The target was a bacterial 3-ketoacyl-ACP reductase.

Target sequence: MDRCPCRGCGAGIMPLAPIAQMDLETFDRIQRVNVRGTFVIDQLAARQVRNGGAIINFSTTITRLQAPTYGAYAASKGAVEAMSLILARELRGRDVTVNAVAPGPTATPLFFEGKSQEAIDHIASLNPMERLGTPADIAEVTAFLAGPGRWVNGQTIYANGGAA

Starting minibinder sequence: MSILELLKKEYEELKKVFGNDEEGVISIWNKIKFLADQAFFNDKISKEEKKEVFKFAEEVMEEIEKRIEELEKQ

Modelled complex:
């Protein structure tokens, strides 16, 4: 609430808002980028992937944290998770895996910008590993799924230190 | 440099590194998408700038769709 503008304050366009308050143009844009974008890329990847290959989509830990104001975003990522599961089954016989990786808060310059150290420490404290993830943490999961992790297929892998 | 300017610069650099084939198109989109998602969690940028980031990502997706259509016509 404290970080969410009231109705009308943001000229009616907000990337994060309670479901009841979000304008539909913003909702549609989020779905176009996240859902349609993933769908189109998965179509291309499914046509081009070679035997032994892997398709990896990106979801978010927010789908499990269920944070207020993230409804449209989380819905779009839920669609990504569903598409990944189904595509894995459609590629039967191709020796191809399809998975979604759902990162938690990750230590990147974009994540840090505009946050106090106290806010960063608080976010890090929310998982039992008591730290932010790093780009390397996510890259290692992605590399495992792309290479030796052949028996992980049709799954959403939450890489968030146990936050959810 | 604004987050939007950084994303635009990154997109232009990715186009120099990746080819115009299917693998390159997938790689460019995945990297731009990741950065746009990271901007979603940035506390410094305004809600208006976040909107512009998603608008930019949408524009990139439209270019990607056109490129895919061109590849399929070969």
């Amino acid at each position: 609430m404290d970080r969410c503008p009231c109705r009308g304050c943001g000229a009616g366009i907000m990337p994060l808002a309670p479901i009841a308050q979000m304008d539909l143009e913003t909702f549609d844009r989020i779905q176009r980028v996240n859902v349609r974008g993933t769908f189109v890329i998965d179509q291309l990847a499914a046509r081009q992937v070679r035997n032994g290959g892997a398709i990896i989509n990106f979801s978010t830990t927010i789908t499990r944290l269920q944070a207020p104001t993230y409804g449209a975003y989380a819905a779009s990522k839920g669609a990504v998770e569903a598409m990944s599961l189904i595509l894995a089954r459609e590629l039967r016989g191709r020796d191809v895996t399809v998975n979604a990786v759902a990162p938690g808060p990750t230590a990147t310059p974009l994540f840090f910008e505009g946050k106090s150290q106290e806010a960063i420490d608080h976010i890090a404290s929310l998982n039992p590993m008591e730290r932010l993830g790093t780009p390397a943490d996510i890259a290692e999961v992605t590399a495992f799924l792309a290479g030796p992790g052949r028996w992980v297929n049709g799954q959403t892998i939450y890489a968030n230190g146990g936050a959810a | 440099m604004s987050i939007l300017e950084l994303l635009k610069k990154e997109y232009e650099e990715l186009k120099k590194v990746f080819g115009n084939d299917e693998e390159g198109v997938i790689s460019i989109w995945n990297k731009i998408k990741f950065l746009a998602d990271q901007a979603f969690f940035n506390d410094k940028i305004s809600k208006e700038e976040k909107k512009e980031v998603f608008k930019f990502a949408e524009e990139v997706m439209e270019e990607i769709e056109k490129r895919i259509e061109e590849l399929e016509k070969q």

All structures here were modeled, and every effect on binding is a prediction rather than a measurement.

## Candidate 1: Q38L, K47Y, E58Y

With Q38L, K47Y and E58Y, the first candidate scored far below the starting design, which remained the baseline. Binder Q38 had hydrogen bonded to target T108, binder K47 had rested on target M14 and P15, and binder E58 had formed salt bridges with target R29 and R32. The variant could not be placed reliably, so its contacts were unknown.

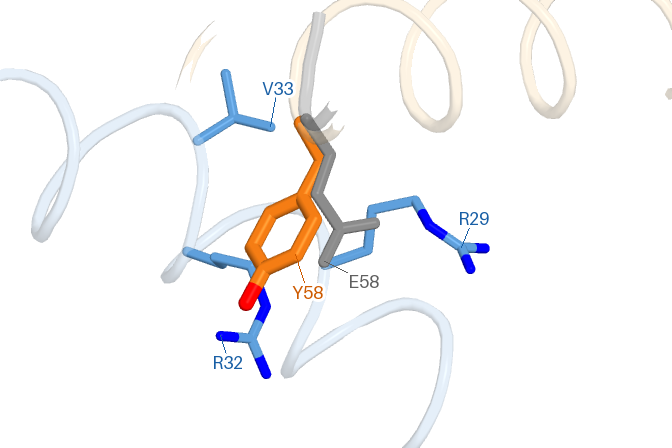
E58Y is overlaid on the earlier pose near target R29, R32 and V33, with the old side chain gray, the new one orange and target residues blue. In every panel, a dashed line is a polar contact in that particular model; only those that persist from model to model count as bonds in the text.

## Candidate 2: F40I, F41E, K47Q

Swapping in F40I, F41E and K47Q lifted the score far above the baseline, and all three were carried forward. Both phenylalanines, on the binder's second helix, had packed against target Y70 and Y73. The new I40 still touched target Y73, while the new E41 hydrogen bonded to target T60 and Y73 and lay against I62. Binder Q47 added a hydrogen bond to the target's L16 backbone. This patch seemed to favor polar partners over aromatic bulk, although no swap was tested alone.

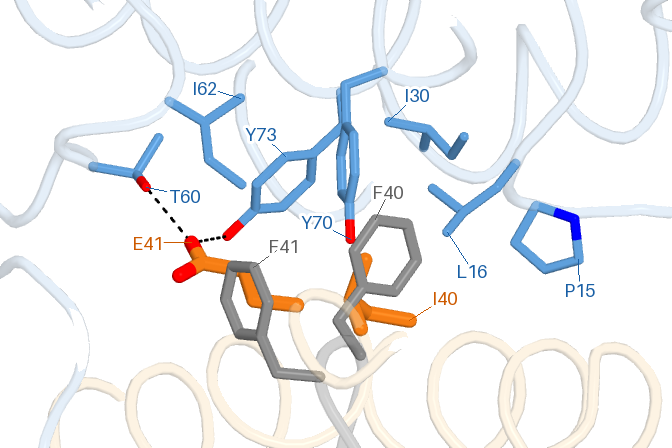
F41E and F40I are shown with target P15, L16, T60, I62, Y70 and Y73.

## Candidate 3: I3V, I64V

The pair I3V and I64V scored above the baseline and replaced it. On the binder's first helix, V3 kept the contact with target L110 and added E113. Binder position 64, which had only grazed target I41, now had no consistent partner. Elsewhere, binder L6 met target P109 and binder F34 met target P103, suggesting that the smaller side chains let the helices settle differently.

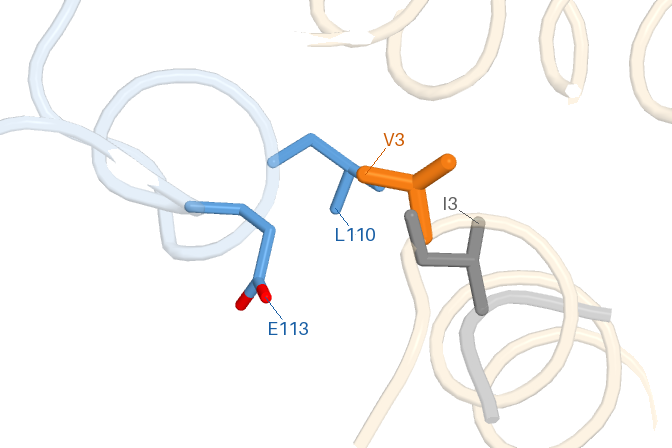
I3V is shown beside target L110 and E113.

## Candidate 4: F34K, A57K, E65W

F34K, A57K and E65W together scored far below the baseline and were dropped. Binder F34 had packed against target P103, T106 and I138, binder A57 against target V33, and binder E65 had paired with target R36. No dependable pose emerged. Placing lysines against largely nonpolar surfaces was a plausible cause, though the tryptophan could also have contributed.

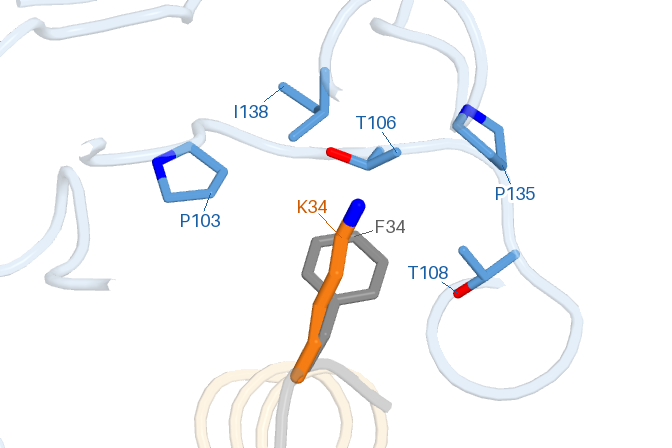
F34K is superimposed on the earlier pose near target P103, T106 and I138.

## Candidate 5: Q38L, I45M, F54M

The candidate bearing Q38L, I45M and F54M fell far below the baseline. Binder L38 retained target T108 and added L110, but M45, in the binder's loop, hardly reached target E113. On the binder's third helix, F54 had spanned target R29, I30 and Y73, whereas methionine held only I30. Losing the ring's broad coverage may have mattered, but Q38L had also appeared in an earlier low scorer.

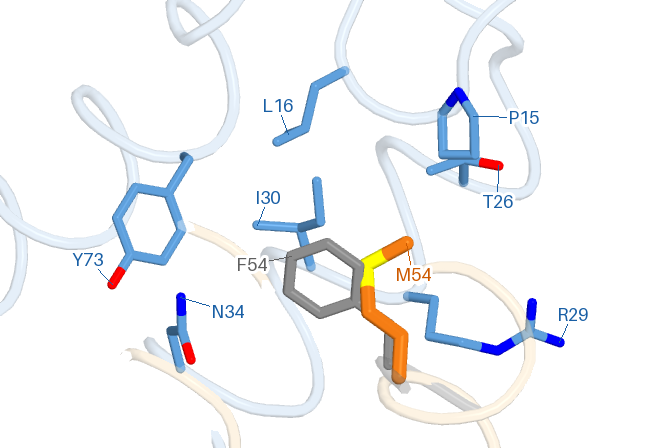
F54M is shown with target R29, I30 and Y73.

## Candidate 6: L35N, E41D, E58S

Combining L35N, E41D and E58S gave a score far below the baseline. The model found no trustworthy arrangement of the complex. The swaps had removed a hydrophobic partner of target L110, shortened the acid that bonded to target T60 and Y73, and taken away the charge facing target R29 and R32. Any of these could have been costly.

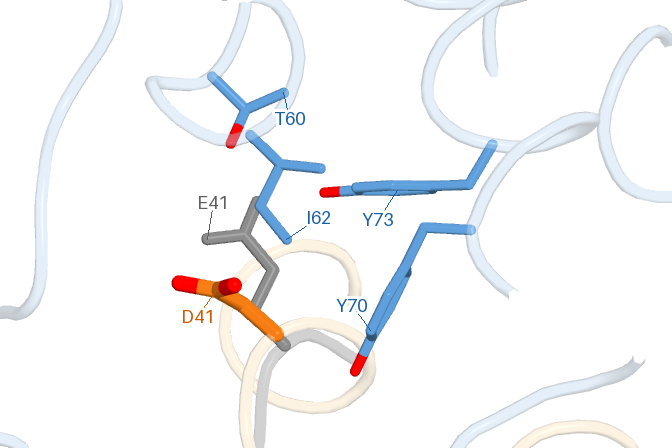
E41D is laid onto the earlier pose among target T60, I62, Y70 and Y73.

## Candidate 7: K55S, E72A

K55S with E72A scored below the baseline. Binder S55 hydrogen bonded to target R29, where lysine had packed, and binder A72 gave up faint contacts with target L44 and Q48. Meanwhile, binder K50 lost its hydrogen bonds to target Y70 and the P15 backbone. The new bond apparently did not make up for the losses.

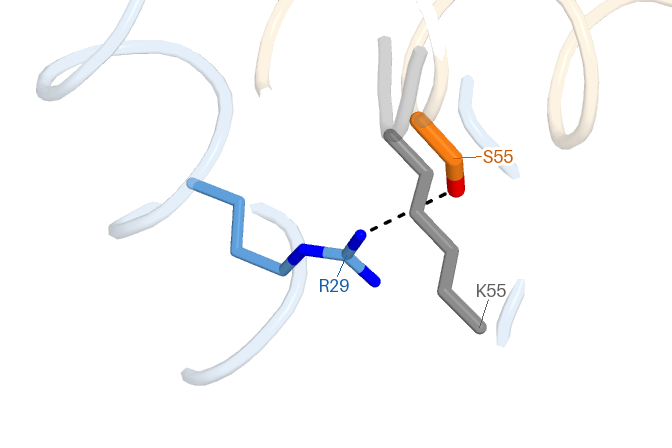
K55S is shown next to target R29.

## Candidate 8: D37M, D43Q, E72N

D37M, D43Q and E72N put this candidate far below the baseline. Binder D37 had formed a salt bridge with target K77 and a hydrogen bond with Y73; methionine offered only packing against target L16, Y70 and Y73. Binder positions 43 and 72 had little contact before or after. Leaving target K77 without its acidic partner was therefore the likeliest explanation, though it was not isolated.

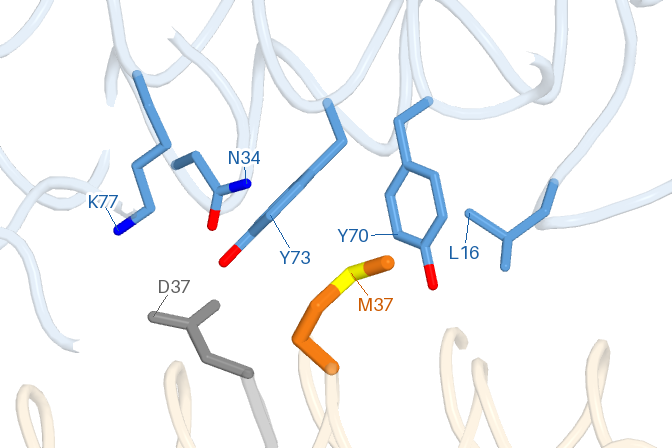
D37M is shown with target L16, Y70, Y73 and K77.

## Candidate 9: F34Y, E65L

The score slipped below the baseline with F34Y and E65L. Tyrosine at binder position 34 only brushed target P103, T106 and I138, where phenylalanine had packed, perhaps because its hydroxyl did not fit. Binder L65 stayed against target V40 but could not keep the salt bridge with R36.

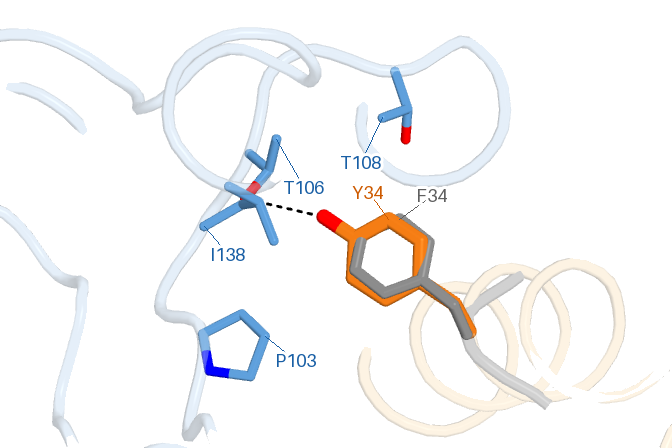
F34Y is shown near target P103, T106, T108 and I138.

## Candidate 10: E58L

On its own, E58L scored far below the baseline. Binder E58 had both packed against and formed salt bridges with target R29 and R32, and with leucine there the complex had no reliable pose. The neighboring arginines probably needed a negative charge, which leucine could not supply. The tyrosine and serine tried here earlier had also lacked that charge.

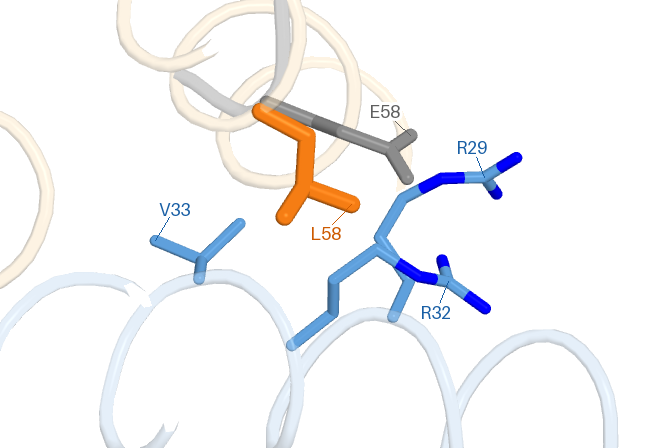
E58L is overlaid on the earlier pose beside target R29, R32 and V33.

## Candidate 11: I68K

I68K scored about level with the baseline and was not adopted. Near the end of the binder's third helix, lysine preserved the packing against target L44, added V40 and hydrogen bonded to target Q43. It also approached the positively charged target R47, which may have offset those gains.

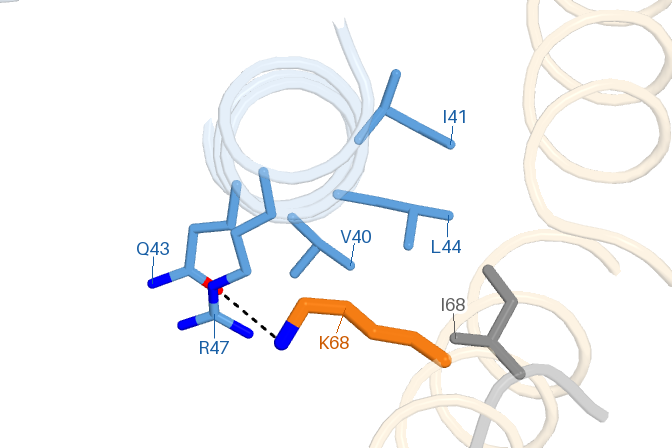
I68K is shown with target V40, Q43, L44 and R47.

## Candidate 12: L6M, N30K, A57M

A candidate with L6M, N30K and A57M scored above the baseline and took its place. Binder M6 kept target P109 and L110, and binder M57 kept target V33. The clearest change was at binder position 30: asparagine had lacked a stable partner, whereas the longer lysine hydrogen bonded to target N57 and the I56 backbone. Binder L7 also joined the packing on target L110. The credit could not be divided among the swaps.

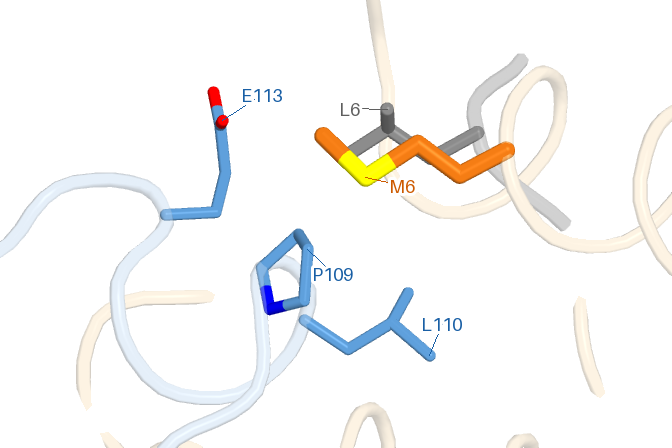
L6M is shown beside target P109, L110 and E113.

## Candidate 13: V25A, K33M, E65D

V25A, K33M and E65D scored far below the new baseline. Binder A25 no longer reached target L44. Binder M33 escaped a like-charge approach to target K77, but lost the hydrogen bond to N34 and the packing on V33. Binder D65 still paired with target R36 but left V40. Thinner coverage along this target helix probably outweighed any electrostatic relief.

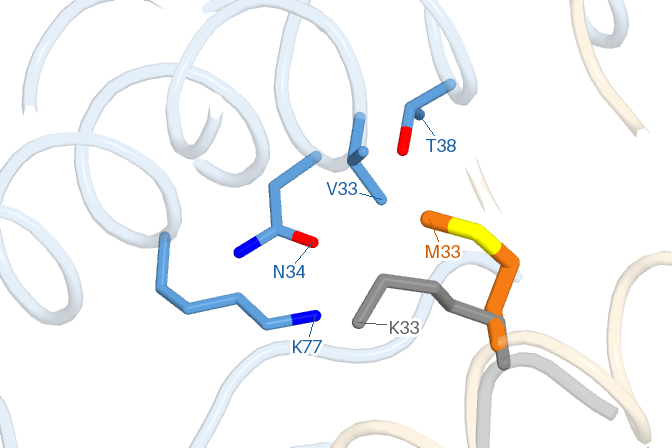
K33M is shown with target V33, N34, T38 and K77.

## Candidate 14: L7V, K33A, N42K

With L7V, K33A and N42K, the score dropped far below the baseline. Binder V7 and A33 both lost regular contact with the target. In the binder's loop, N42 had hydrogen bonded to target K115 and the backbone of L110, F111 and E113; of these bonds, lysine kept only the one to L110. An amide, able both to donate and to accept, seemed better suited to this loop, although the other losses confounded the comparison.

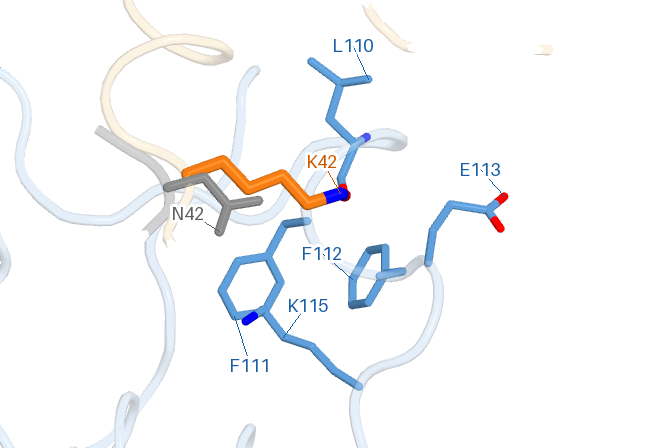
N42K is shown against the target stretch from L110 to K115.

## Candidate 15: K33E, I40V, E65R

K33E, I40V and E65R left the score essentially unchanged, and the baseline stood. Binder E33 turned the repulsion with target K77 into a salt bridge, and binder V40 reproduced isoleucine's contacts with target Y70 and Y73. Binder R65 packed on target V40 but forfeited the salt bridge with R36. Gain and loss may have cancelled; evidently, neither original charge was indispensable.

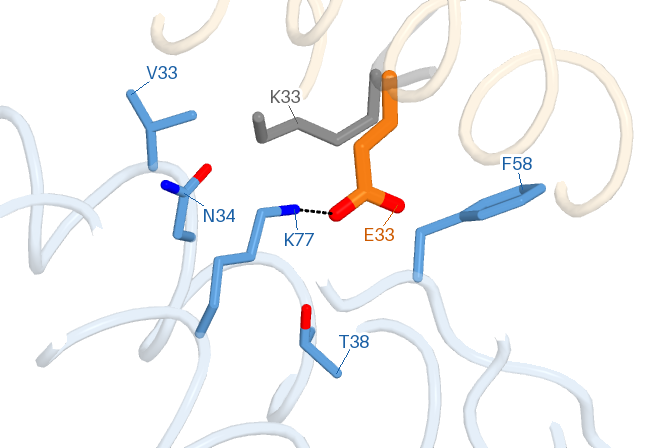
K33E is shown near target V33, N34 and K77.

## Candidate 16: E41D, K51R, E58D

Though chemically conservative, E41D, K51R and E58D scored far below the baseline. Binder D41 still bonded to target Y73 but no longer to T60. Binder R51 traded a salt bridge with target D23 for packing on I13 and P15. Binder D58 retained its salt bridges with target R29 and R32 but stopped packing on R29. Reach therefore seemed to matter as well as charge, although no swap could be singled out.

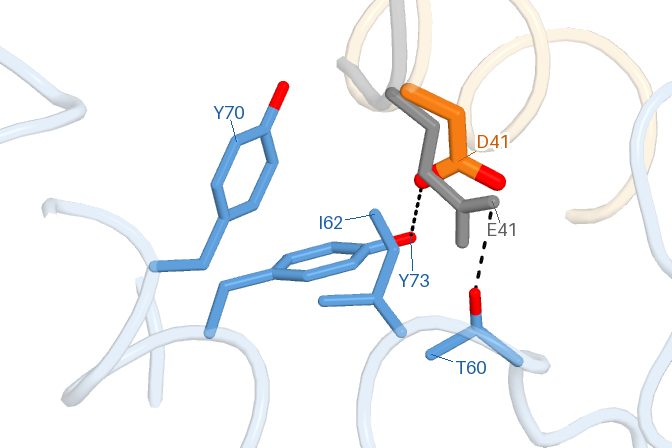
E41D is shown with target T60, I62, Y70 and Y73.

## Candidate 17: M61L

The single swap M61L scored above the baseline and was carried forward. On the binder's third helix, leucine packed against target R32, R36 and G37, just as methionine had, so the contacts did not explain the gain. A branched, less flexible side chain may simply have fitted this surface more snugly.

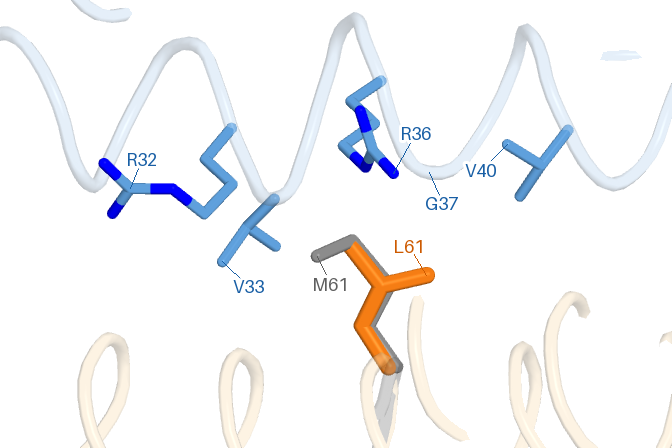
M61L is shown against target R32, V33, R36, G37 and V40.

## Candidate 18: W29D, E41H, K50P

W29D, E41H and K50P yielded a score far below the baseline. No credible pose was obtained. Binder W29 had covered target V33, G37 and I41, a nonpolar surface ill suited to aspartate. Binder E41 had bonded to target T60 and Y73, and binder K50 to target Y70 and the P15 backbone. Proline might additionally have distorted the binder's third helix.

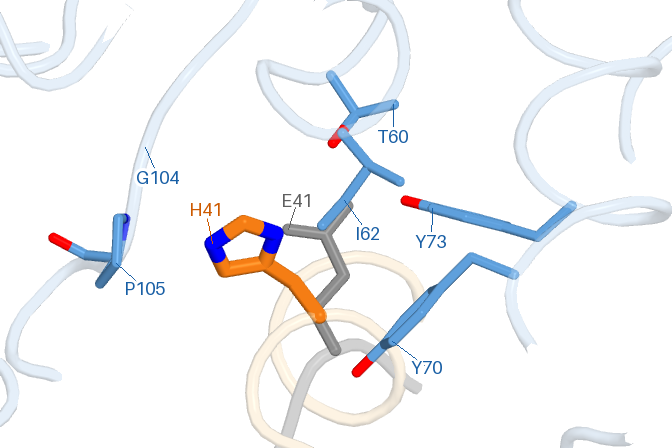
E41H is superimposed on the earlier pose near target T60, I62, Y70 and Y73.

## The final design and the target's preferences

Candidate 17 was the best design overall, scoring far above the start with a confidently predicted interface. It carried I3V, L6M, N30K, F40I, F41E, K47Q, A57M, M61L and I64V.

Final sequence: MSVLEMLKKEYEELKKVFGNDEEGVISIWKKIKFLADQAIENDKISQEEKKEVFKFMEEVLEEVEKRIEELEKQ

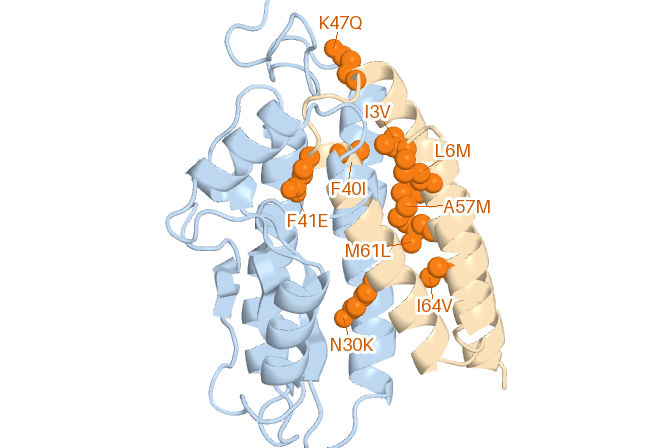
The final complex is shown with the target pale blue, the binder pale orange and the side chains that differ from the start as orange spheres.

The predictions favored acidic side chains at three binder positions: E58 against target R29 and R32, D37 against target K77 and Y73, and E41 reaching target T60 and Y73. Only the first was tested alone. Further polar contacts came from binder N42 along the target's L110 to K115 stretch, Q47 and K50 at the target's P15 and L16 backbone, and K30 at the target's I56 backbone.

Hydrophobic packing carried much of the rest. Binder W29, F54, M57 and L61 covered the target helix from R29 to I41, with leucine preferred to methionine at 61. Binder V25 and I26 met target L44, binder F34 lay against target P103 and I138, and binder V3, M6, L7 and L35 gathered around target L110. A branched aliphatic residue sufficed at binder position 40, and position 68 accepted lysine.

The predictions argued most directly against removing the acid at binder position 58. On evidence from combined swaps, they also disfavored shortening E41, neutralizing D37, replacing N42 or either of F34 and F54, putting leucine at 38, and placing charges against the target's nonpolar patches.